# Editing an antibody Fv against acyl carrier protein

The target is acyl carrier protein from Enterobacteriaceae.

Target sequence: MRKIEQNVVGTVNNIIAQALCCDIEQVTKDKDMYYDLLADSLAMIDIFVALEQTYSIAYTEEDITKIERVEDIYHFVNVHI

Starting Fv, numbered sequentially along each chain: VH: QVQLVQSGAEVKKPGSSVKVSCKASGGTLSRSAVSWVRQAPGQGLEWMGWIKPSYDRTNYAQKFQGRVIITADESSNTAYMELNSLKSEDTAVYYCAKDAYIEIGGLPLLEPGIPAIWGQGTMVTVSS VL: DIVLTQTPLSLPVSLGDQASISCRSSQSLLDRNGRSYLHWYLQKPGQSPKLLIYKVSNRFSGVPDRFSGSGSGTDFTLKISRVEAEDLGVYFCSQTQNGTQHTFGAGTKLELK

In silico complex, binder last:
């Protein structure tokens, strides 16, 4: 399993904080996207669209439905860049 | 297609405890919260707390803090609610309910905090 | 805690009537994204609650389009355009706004005159 790059963490956290209108300090790897950060289904789509635009990558239905915690997004990005 | 089946009715004495089970079938318990809600006879609904089974995270309503324990066993696909130090005021039907997925653009996405799949309820009667 | 106040507590109707149920929140239900986590349930006698409307105005799967929800901030409304026999029961509003505190209104009983 590849190690997560530090700049991936920072960039993903900014994307999450902007989409959820929350303070970036709240975005830590172990936070649940839904139950800690209060993302809903539309916010999750917005995040993945932003990731596609930022990293020039694509996601599938399975990729988004597997996400529970912030670190799952780090791993998704790391695998696809 | 997920269904929640709860354990049977119980009659308890004051001061005792009850543990109600909630087994999921047709899907996994683990990825969304399971809430416990009770309803005293002829009364409204009262939220007790929830658990996110994937990593055993719980939140309890302040009224029940210290008396309720909500747990989940992923291997048996079952959530539990234990209520201690029972009083006659705890006589109620106890429901489990699971947040469900909503289809958006063909994607089944989680809508957190919105219980949509409910168990059949478990009557708990507390009497001397 | 956020208190939800429903009015009326009892709503007698004839089949085919339009019905309107109000839910008022003690605090604004509006997050930083403009989302309101206000939901509506129907409970028929002897049954578990069933989700009708989530996040103010979204019908849950299988809910007929005669049900509609509206409102913002502190004032929310459920409407039924033409009441059918299967619609009779107790309606609850519910809020899950901050994720860690859930509350219900006291209920509105929709019943035949």
């Amino acid at each position: 399993m590849r190690k997560i790059e530090q700049n991936v963490v920072g960039t993903v956290n900014n994307i999450i904080a902007q989409a959820l209108c929350c303070d970036i300090e709240q975005v830590t790897k172990d936070k649940d996207m839904y139950y800690d950060l209060l993302a809903d289904s539309l916010a999750m789509i917005d995040i993945f669209v932003a990731l596609e635009q930022t990293y020039s990558i694509a996601y599938t239905e399975e990729d988004i439905t597997k996400i529970e915690r912030v670190e799952d997004i780090y791993h998704f990005v790391n695998v696809h860049i | 297609q997920v269904q929640l089946v709860q354990s049977g009715a119980e009659v308890k004495k004051p001061g005792s405890s009850v543990k109600v089970s909630c087994k999921a079938s047709g899907g996994t318990l683990s990825r969304s919260a399971v809430s416990w809600v009770r309803q005293a006879p002829g009364q409204g609904l009262e939220w007790m707390g929830w658990i996110k089974p994937s990593y055993d995270r719980t939140n309890y309503a302040q009224k029940f803090q210290g008396r309720v324990i909500i747990t989940a066993d992923e291997s048996s696909n079952t959530a539990y609610m234990e209520l201690n130090s029972l009083k006659s005021e705890d006589t109620a039907v106890y429901y489990c309910a699971k947040d469900a997925y909503i289809e958006i653009g063909g994607l089944p996405l989680l809508e957190p905090g919105i219980p949509a799949i409910w168990g059949q309820g478990t009557m708990v009667t507390v009497s001397s | 805690d956020i208190v939800l106040t429903q009015t009326p507590l009892s709503l007698p109707v004839s089949l085919g009537d339009q019905a309107s149920i109000s839910c008022r929140s003690s605090q604004s239900l509006l997050d930083r994204n403009g989302r309101s986590y206000l939901h509506w349930y129907l409970q028929k006698p002897g049954q578990s609650p069933k989700l009708l409307i989530y996040k103010v105005s979204n019908r849950f799967s299988g809910v007929p389009d005669r049900f509609s929800g509206s409102g913002s901030g502190t004032d929310f409304t459920l409407k039924i355009s033409r009441v059918e026999a299967e619609d009779l029961g107790v309606y609850f509003c519910s809020q899950t706004q901050n994720g860690t505190q859930h509350t219900f209104g006291a209920g509105t009983k929709l019943e035949l005159k």

Every structure and binding effect here is a computed prediction, not a measurement.

## Round 1: heavy-chain L to P at position 109

Does this variant bind more tightly or loosely than the parent, the best design so far?

Prediction: Far more loosely. In CDR-H3, L109 rests against target S41 and I45, whereas the proline variant yields no reliable pose. Proline probably removes hydrophobic reach and constrains the loop.

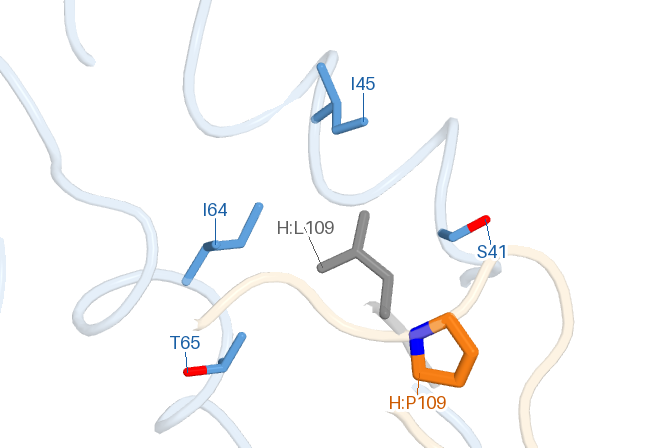
Heavy-chain L to P at position 109, overlaid on the parent's pose near target S41, I45 and I64, with the old side chain gray, the new orange and the target blue. Throughout, dashed lines are the polar contacts of just the one model drawn; some don't hold up in repeat predictions, and the text doesn't count them.

## Round 2: heavy-chain R to G at position 31

Does glycine here help, hurt or make no difference?

Prediction: It is about neutral, so the parent stays. R31 in CDR-H1 hydrogen-bonds to the backbone of target T65 and K66, while glycine only grazes target E68. Those bonds appear dispensable.

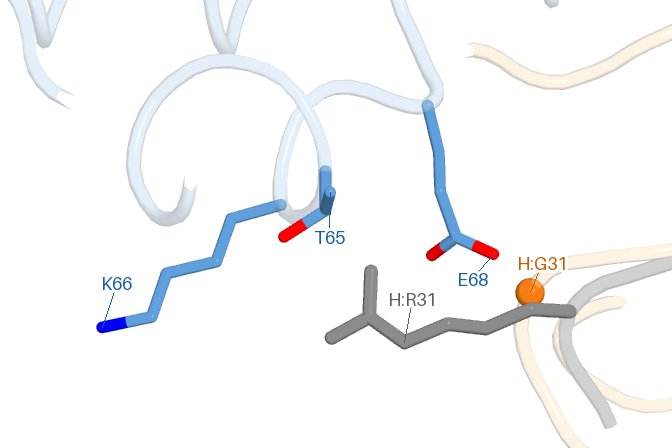
Heavy-chain R to G at position 31, with target T65, K66 and E68.

## Round 3: heavy-chain R to D at position 57

Is this variant better, worse or the same as the parent?

Prediction: About the same, and it is not kept. In CDR-H2, a salt bridge to target D36 becomes a pairing of like charges, and heavy-chain S54 loses its hydrogen bond to target E68. The contacts do not explain this tolerance.

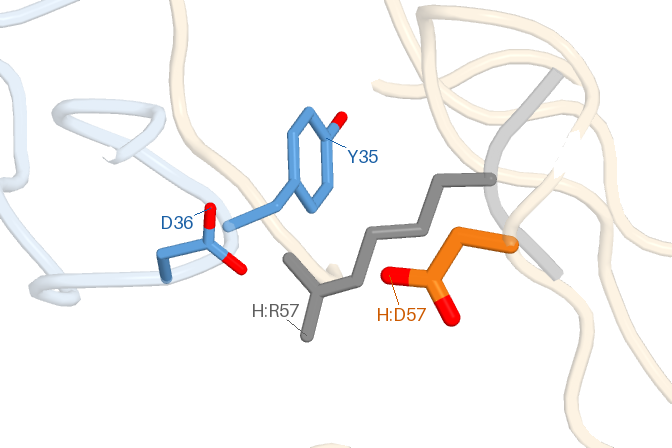
Heavy-chain R to D at position 57, with target Y35 and D36.

## Round 4: heavy-chain G to S at position 106

Weaker or stronger: the binder with serine here?

Prediction: Weaker. G106 in CDR-H3 only brushes target E61. Serine hydrogen-bonds to it, and heavy-chain L107 gains contact with target I45. These gains leave the decline unexplained, though the loop may need glycine's flexibility.

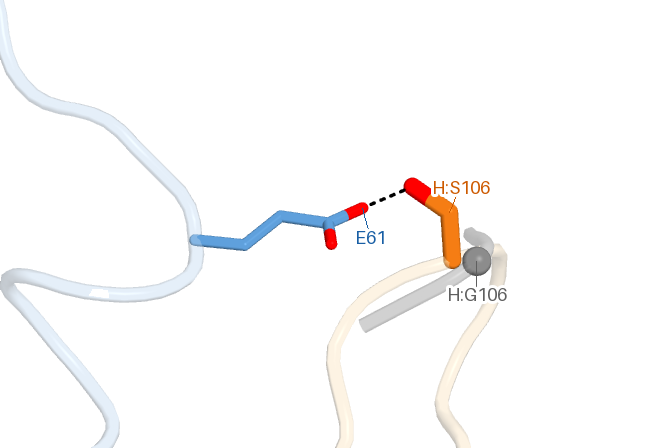
Heavy-chain G to S at position 106, with target E61.

## Round 5: heavy-chain S to H at position 32

Is binding enhanced by histidine here?

Prediction: No, it is diminished. Both residues at this CDR-H1 position merely skim target Y35, and neighbouring heavy-chain R31 gains contact with target K66. Neither observation accounts for the loss.

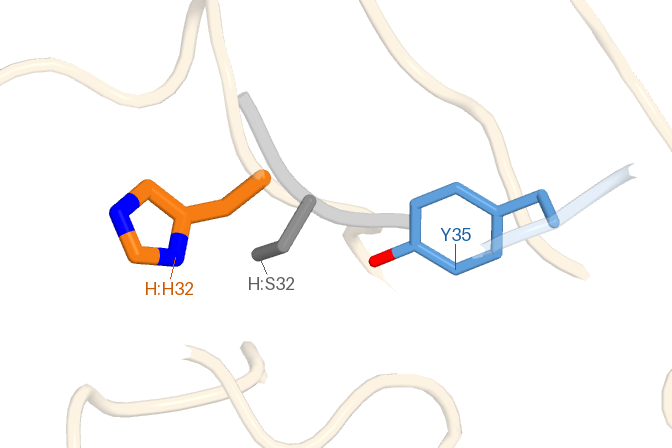
Heavy-chain S to H at position 32, with target Y35.

## Round 6: light-chain R to D at position 32

Does this charge reversal improve or worsen binding?

Prediction: It worsens it greatly. R32 in CDR-L1 lies against target C21 and hydrogen-bonds to its backbone. With aspartate, no dependable pose emerges. The short, acidic side chain cannot donate that bond and may be repelled by nearby target D23.

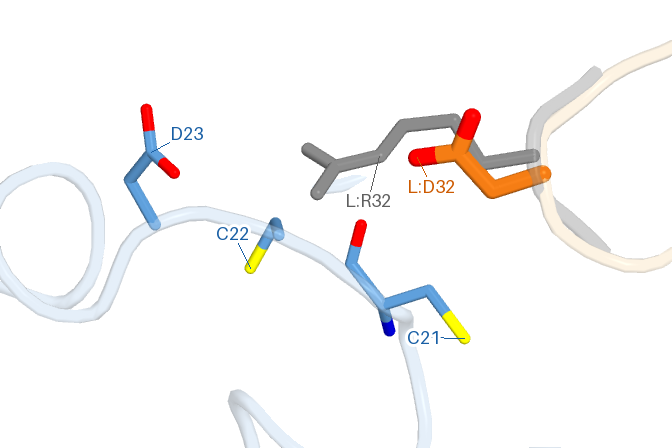
Light-chain R to D at position 32, overlaid on the parent's pose near target C21, C22 and D23.

## Round 7: heavy-chain S to Y at position 32

Is the tyrosine variant a tighter or looser binder than the parent?

Prediction: Neither, so serine stays. Tyrosine also just skims target Y35, while heavy-chain R31 and K52 gain contact with target K66 and D32, respectively. Since this larger ring is tolerated, bulk alone cannot explain histidine's result.

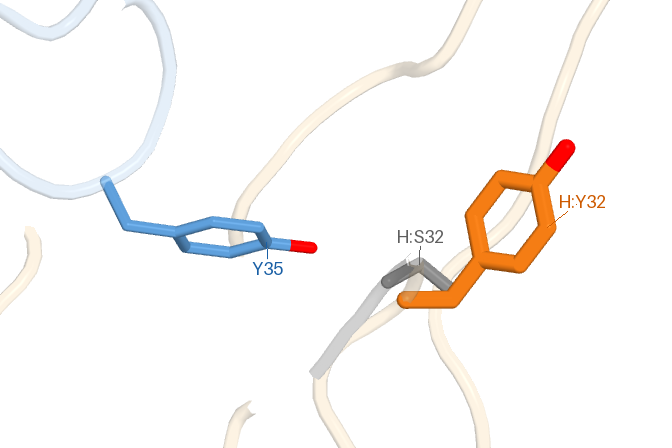
Heavy-chain S to Y at position 32, with target Y35.

## Round 8: heavy-chain S to Y at position 54

Does tyrosine here help, hurt or make no difference?

Prediction: It hurts badly. S54 in CDR-H2 hydrogen-bonds to target E68, and the variant cannot be placed with confidence. Round 3 loses that bond harmlessly, so crowding by the ring is the likelier cause.

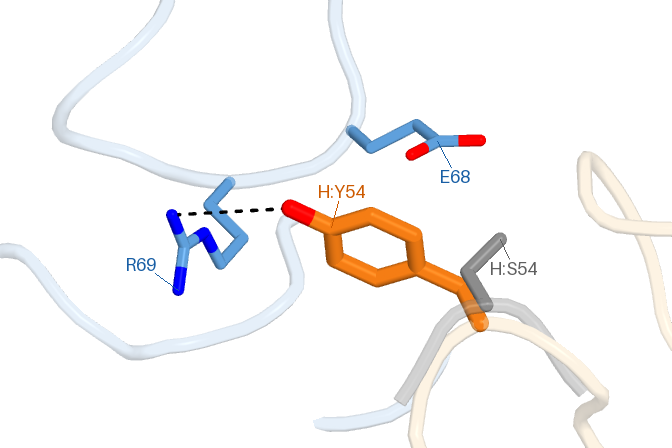
Heavy-chain S to Y at position 54, overlaid on the parent's pose near target E68 and R69.

## Round 9: heavy-chain L to F at position 107

Is this variant better, worse or the same as the parent?

Prediction: Better, and it becomes the parent. L107 in CDR-H3 leans on target E61, while phenylalanine covers both E61 and E62. Its broad ring plausibly buries more of the glutamates' nonpolar stems.

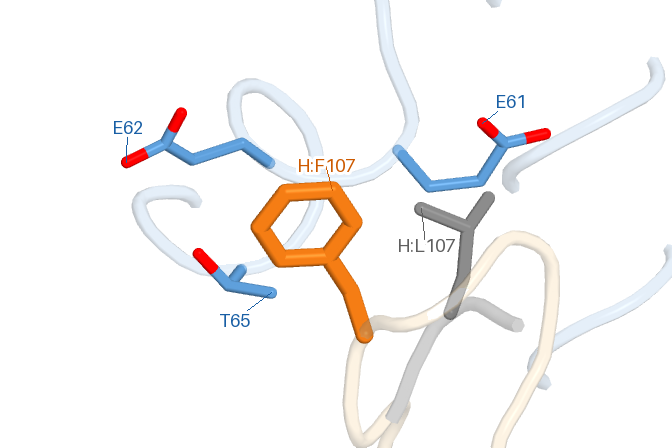
Heavy-chain L to F at position 107, with target E61, E62 and T65.

## Round 10: light-chain D to R at position 31

Weaker or stronger: the binder with arginine here?

Prediction: Stronger, and the edit joins heavy-chain F107 in the parent. D31 in CDR-L1 makes no lasting contact. Arginine reaches target L38, lying against it and hydrogen-bonding to its backbone, while light-chain R32 gains a salt bridge to target D23. Length and positive charge likely both suit this acidic surface.

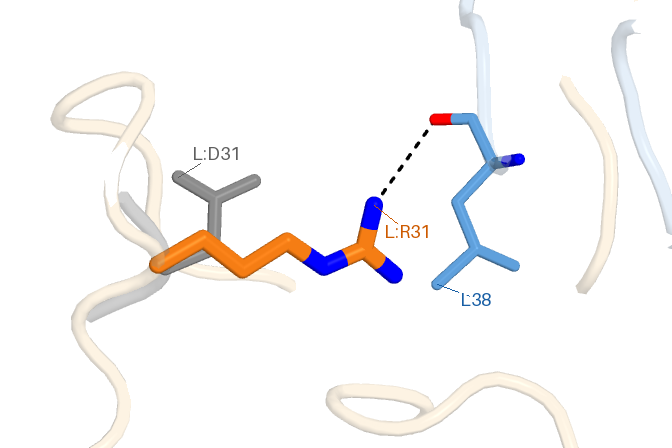
Light-chain D to R at position 31, with target L38.

## Round 11: heavy-chain L to T at position 109

Is binding enhanced by threonine here?

Prediction: No, it is sharply diminished. In the current parent, L109 nestles among target S41, I45, E61 and I64. Threonine retains only S41, and is probably too short and polar to fill the space.

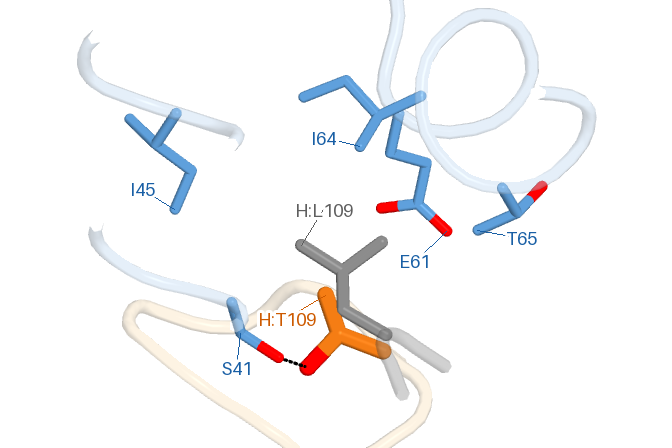
Heavy-chain L to T at position 109, with target S41, I45, E61 and I64.

## Round 12: heavy-chain G to H at position 105

Does histidine here improve or worsen binding?

Prediction: Neither, and glycine stays. G105 in CDR-H3 grazes target E61, whereas histidine finds no steady partner, perhaps because it faces solvent. Heavy-chain L109 also loses contact with target E61, at no evident cost.

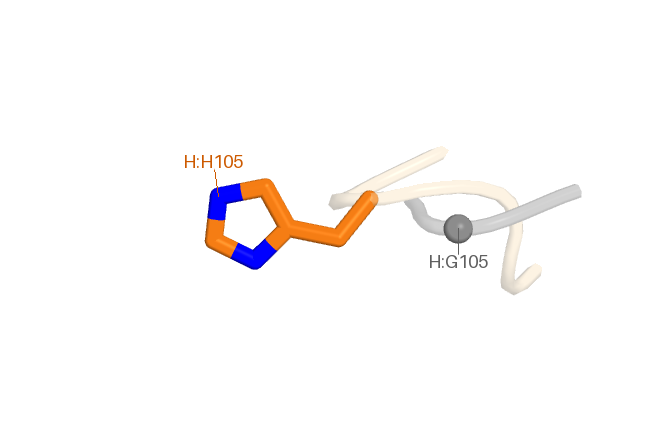
Heavy-chain G to H at position 105, with the parent overlaid on the new pose and no target residue near enough to draw.

## Round 13: heavy-chain L to I at position 109

Is the isoleucine variant a tighter or looser binder than the parent?

Prediction: Neither, so leucine stays. Isoleucine gives up target I45 but keeps S41, E61 and I64, and heavy-chain E111 settles against target S41. Set beside proline and threonine, this suggests the site needs a hydrocarbon side chain of about leucine's size.

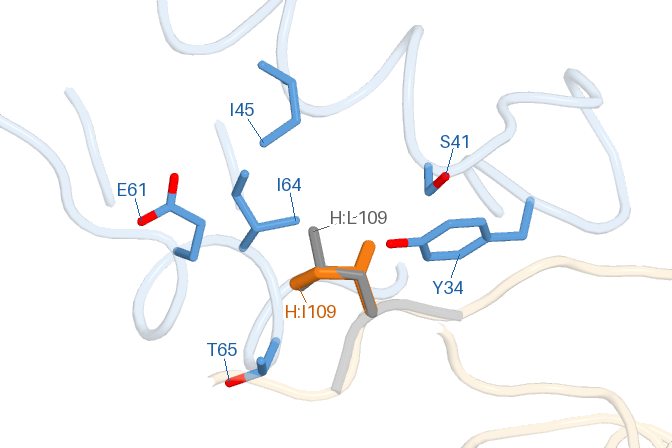
Heavy-chain L to I at position 109, with target S41, I45, E61 and I64.

## Round 14: heavy-chain L to N at position 110

Does asparagine here help, hurt or make no difference?

Prediction: It hurts. L110 in CDR-H3 sits against target Y34 and Y35, while asparagine makes only glancing contact with target Y34 and S41. A polar amide seems a poor partner for those rings.

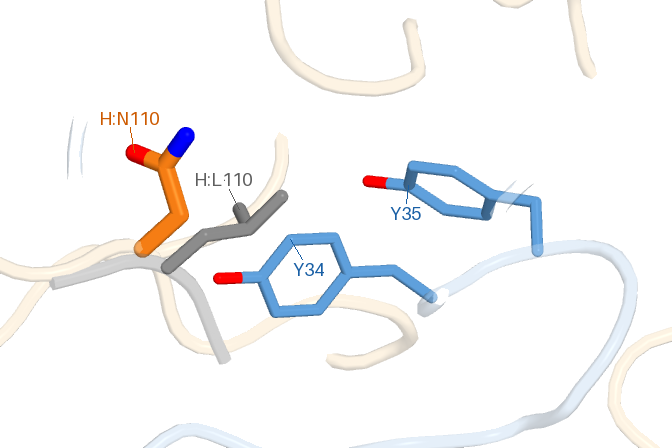
Heavy-chain L to N at position 110, with target Y34 and Y35.

## Round 15: heavy-chain R to K at position 31

Is this variant better, worse or the same as the parent?

Prediction: About the same, and arginine stays. R31 now bonds to the backbone of target K66 and forms a salt bridge with target E68. Lysine only brushes target T65 and E68. As with glycine, losing arginine's contacts appears to cost little.

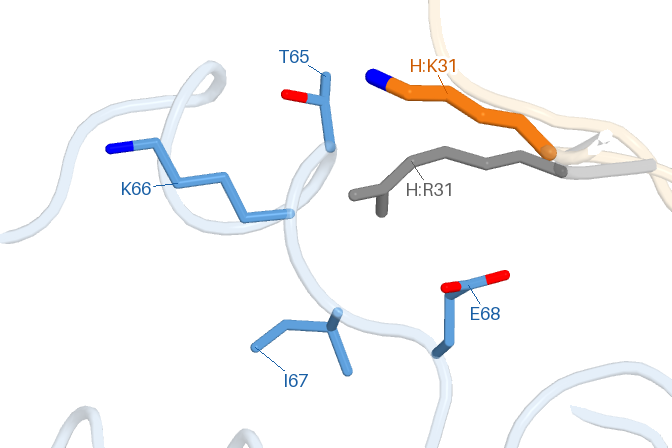
Heavy-chain R to K at position 31, with target T65, K66 and E68.

## Round 16: heavy-chain L to Y at position 110

Weaker or stronger: the binder with tyrosine here?

Prediction: Weaker. Leucine's packing against target Y34 and Y35 gives way to a backbone hydrogen bond with target S41. Among other shifts, heavy-chain L109 and P112 lose contact with target E61 and D40, respectively. Together with asparagine, this suggests the site needs both leucine's shape and its nonpolar character.

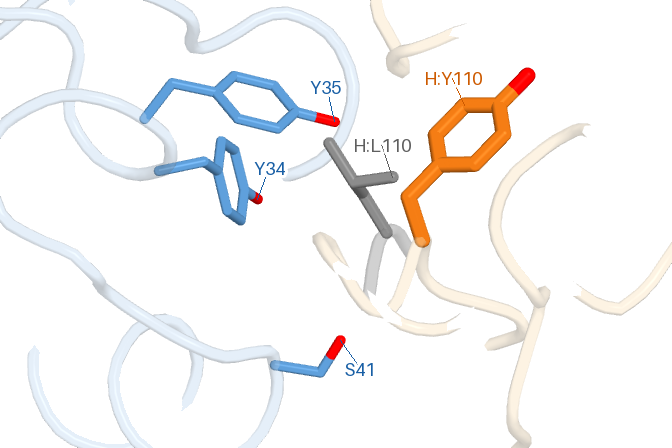
Heavy-chain L to Y at position 110, with target Y34, Y35 and S41.

## Round 17: heavy-chain G to F at position 113

Is binding enhanced by phenylalanine here?

Prediction: Yes, and the edit is kept. G113 in CDR-H3 scarcely reaches target Y35, whereas phenylalanine presses against both Y35 and L38. The ring probably fills vacant space beside a hydrophobic patch.

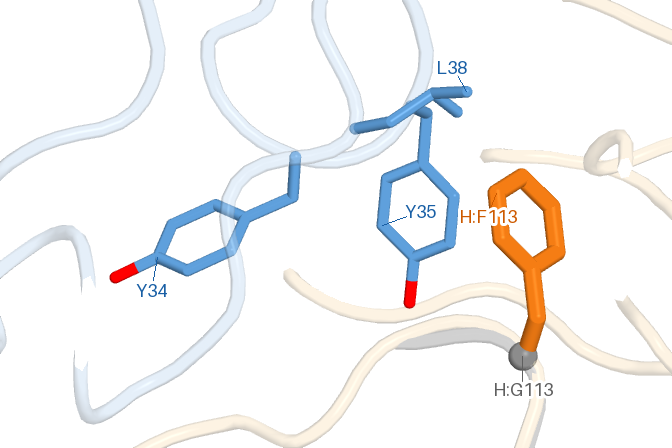
Heavy-chain G to F at position 113, with target Y34, Y35 and L38.

## What does this target want from a binder?

The best design combines heavy-chain L to F at position 107, light-chain D to R at position 31 and heavy-chain G to F at position 113. It has a confidently modelled interface and is predicted to bind far better than the starting Fv.

Final sequence: VH: QVQLVQSGAEVKKPGSSVKVSCKASGGTLSRSAVSWVRQAPGQGLEWMGWIKPSYDRTNYAQKFQGRVIITADESSNTAYMELNSLKSEDTAVYYCAKDAYIEIGGFPLLEPFIPAIWGQGTMVTVSS VL: DIVLTQTPLSLPVSLGDQASISCRSSQSLLRRNGRSYLHWYLQKPGQSPKLLIYKVSNRFSGVPDRFSGSGSGTDFTLKISRVEAEDLGVYFCSQTQNGTQHTFGAGTKLELK

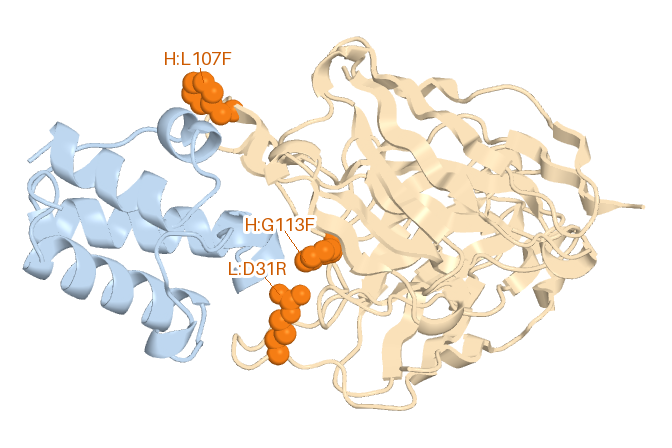
The final complex, with the target pale blue, the binder pale orange and the changed side chains as orange spheres.

The predictions favor a hydrophobic heavy-chain CDR-H3: phenylalanine at 107 over target E61 and E62, leucine or isoleucine at 109 near target S41 and I64, leucine at 110 against target Y34 and Y35, and phenylalanine at 113 against target Y35 and L38. They also favor arginines at light-chain 31 and 32, reaching target L38, C21 and D23.

Modelled salt bridges link heavy-chain K52 to target D32 and E68, and light-chain R35 and K55 to target D40, but no round tests them. Such bridges need not matter, since heavy-chain R31 and R57 appear replaceable.

The predictions disfavor aspartate at light-chain 32 and, on the heavy chain, proline or threonine at 109, asparagine or tyrosine at 110, tyrosine at 54, serine at 106 and histidine at 32.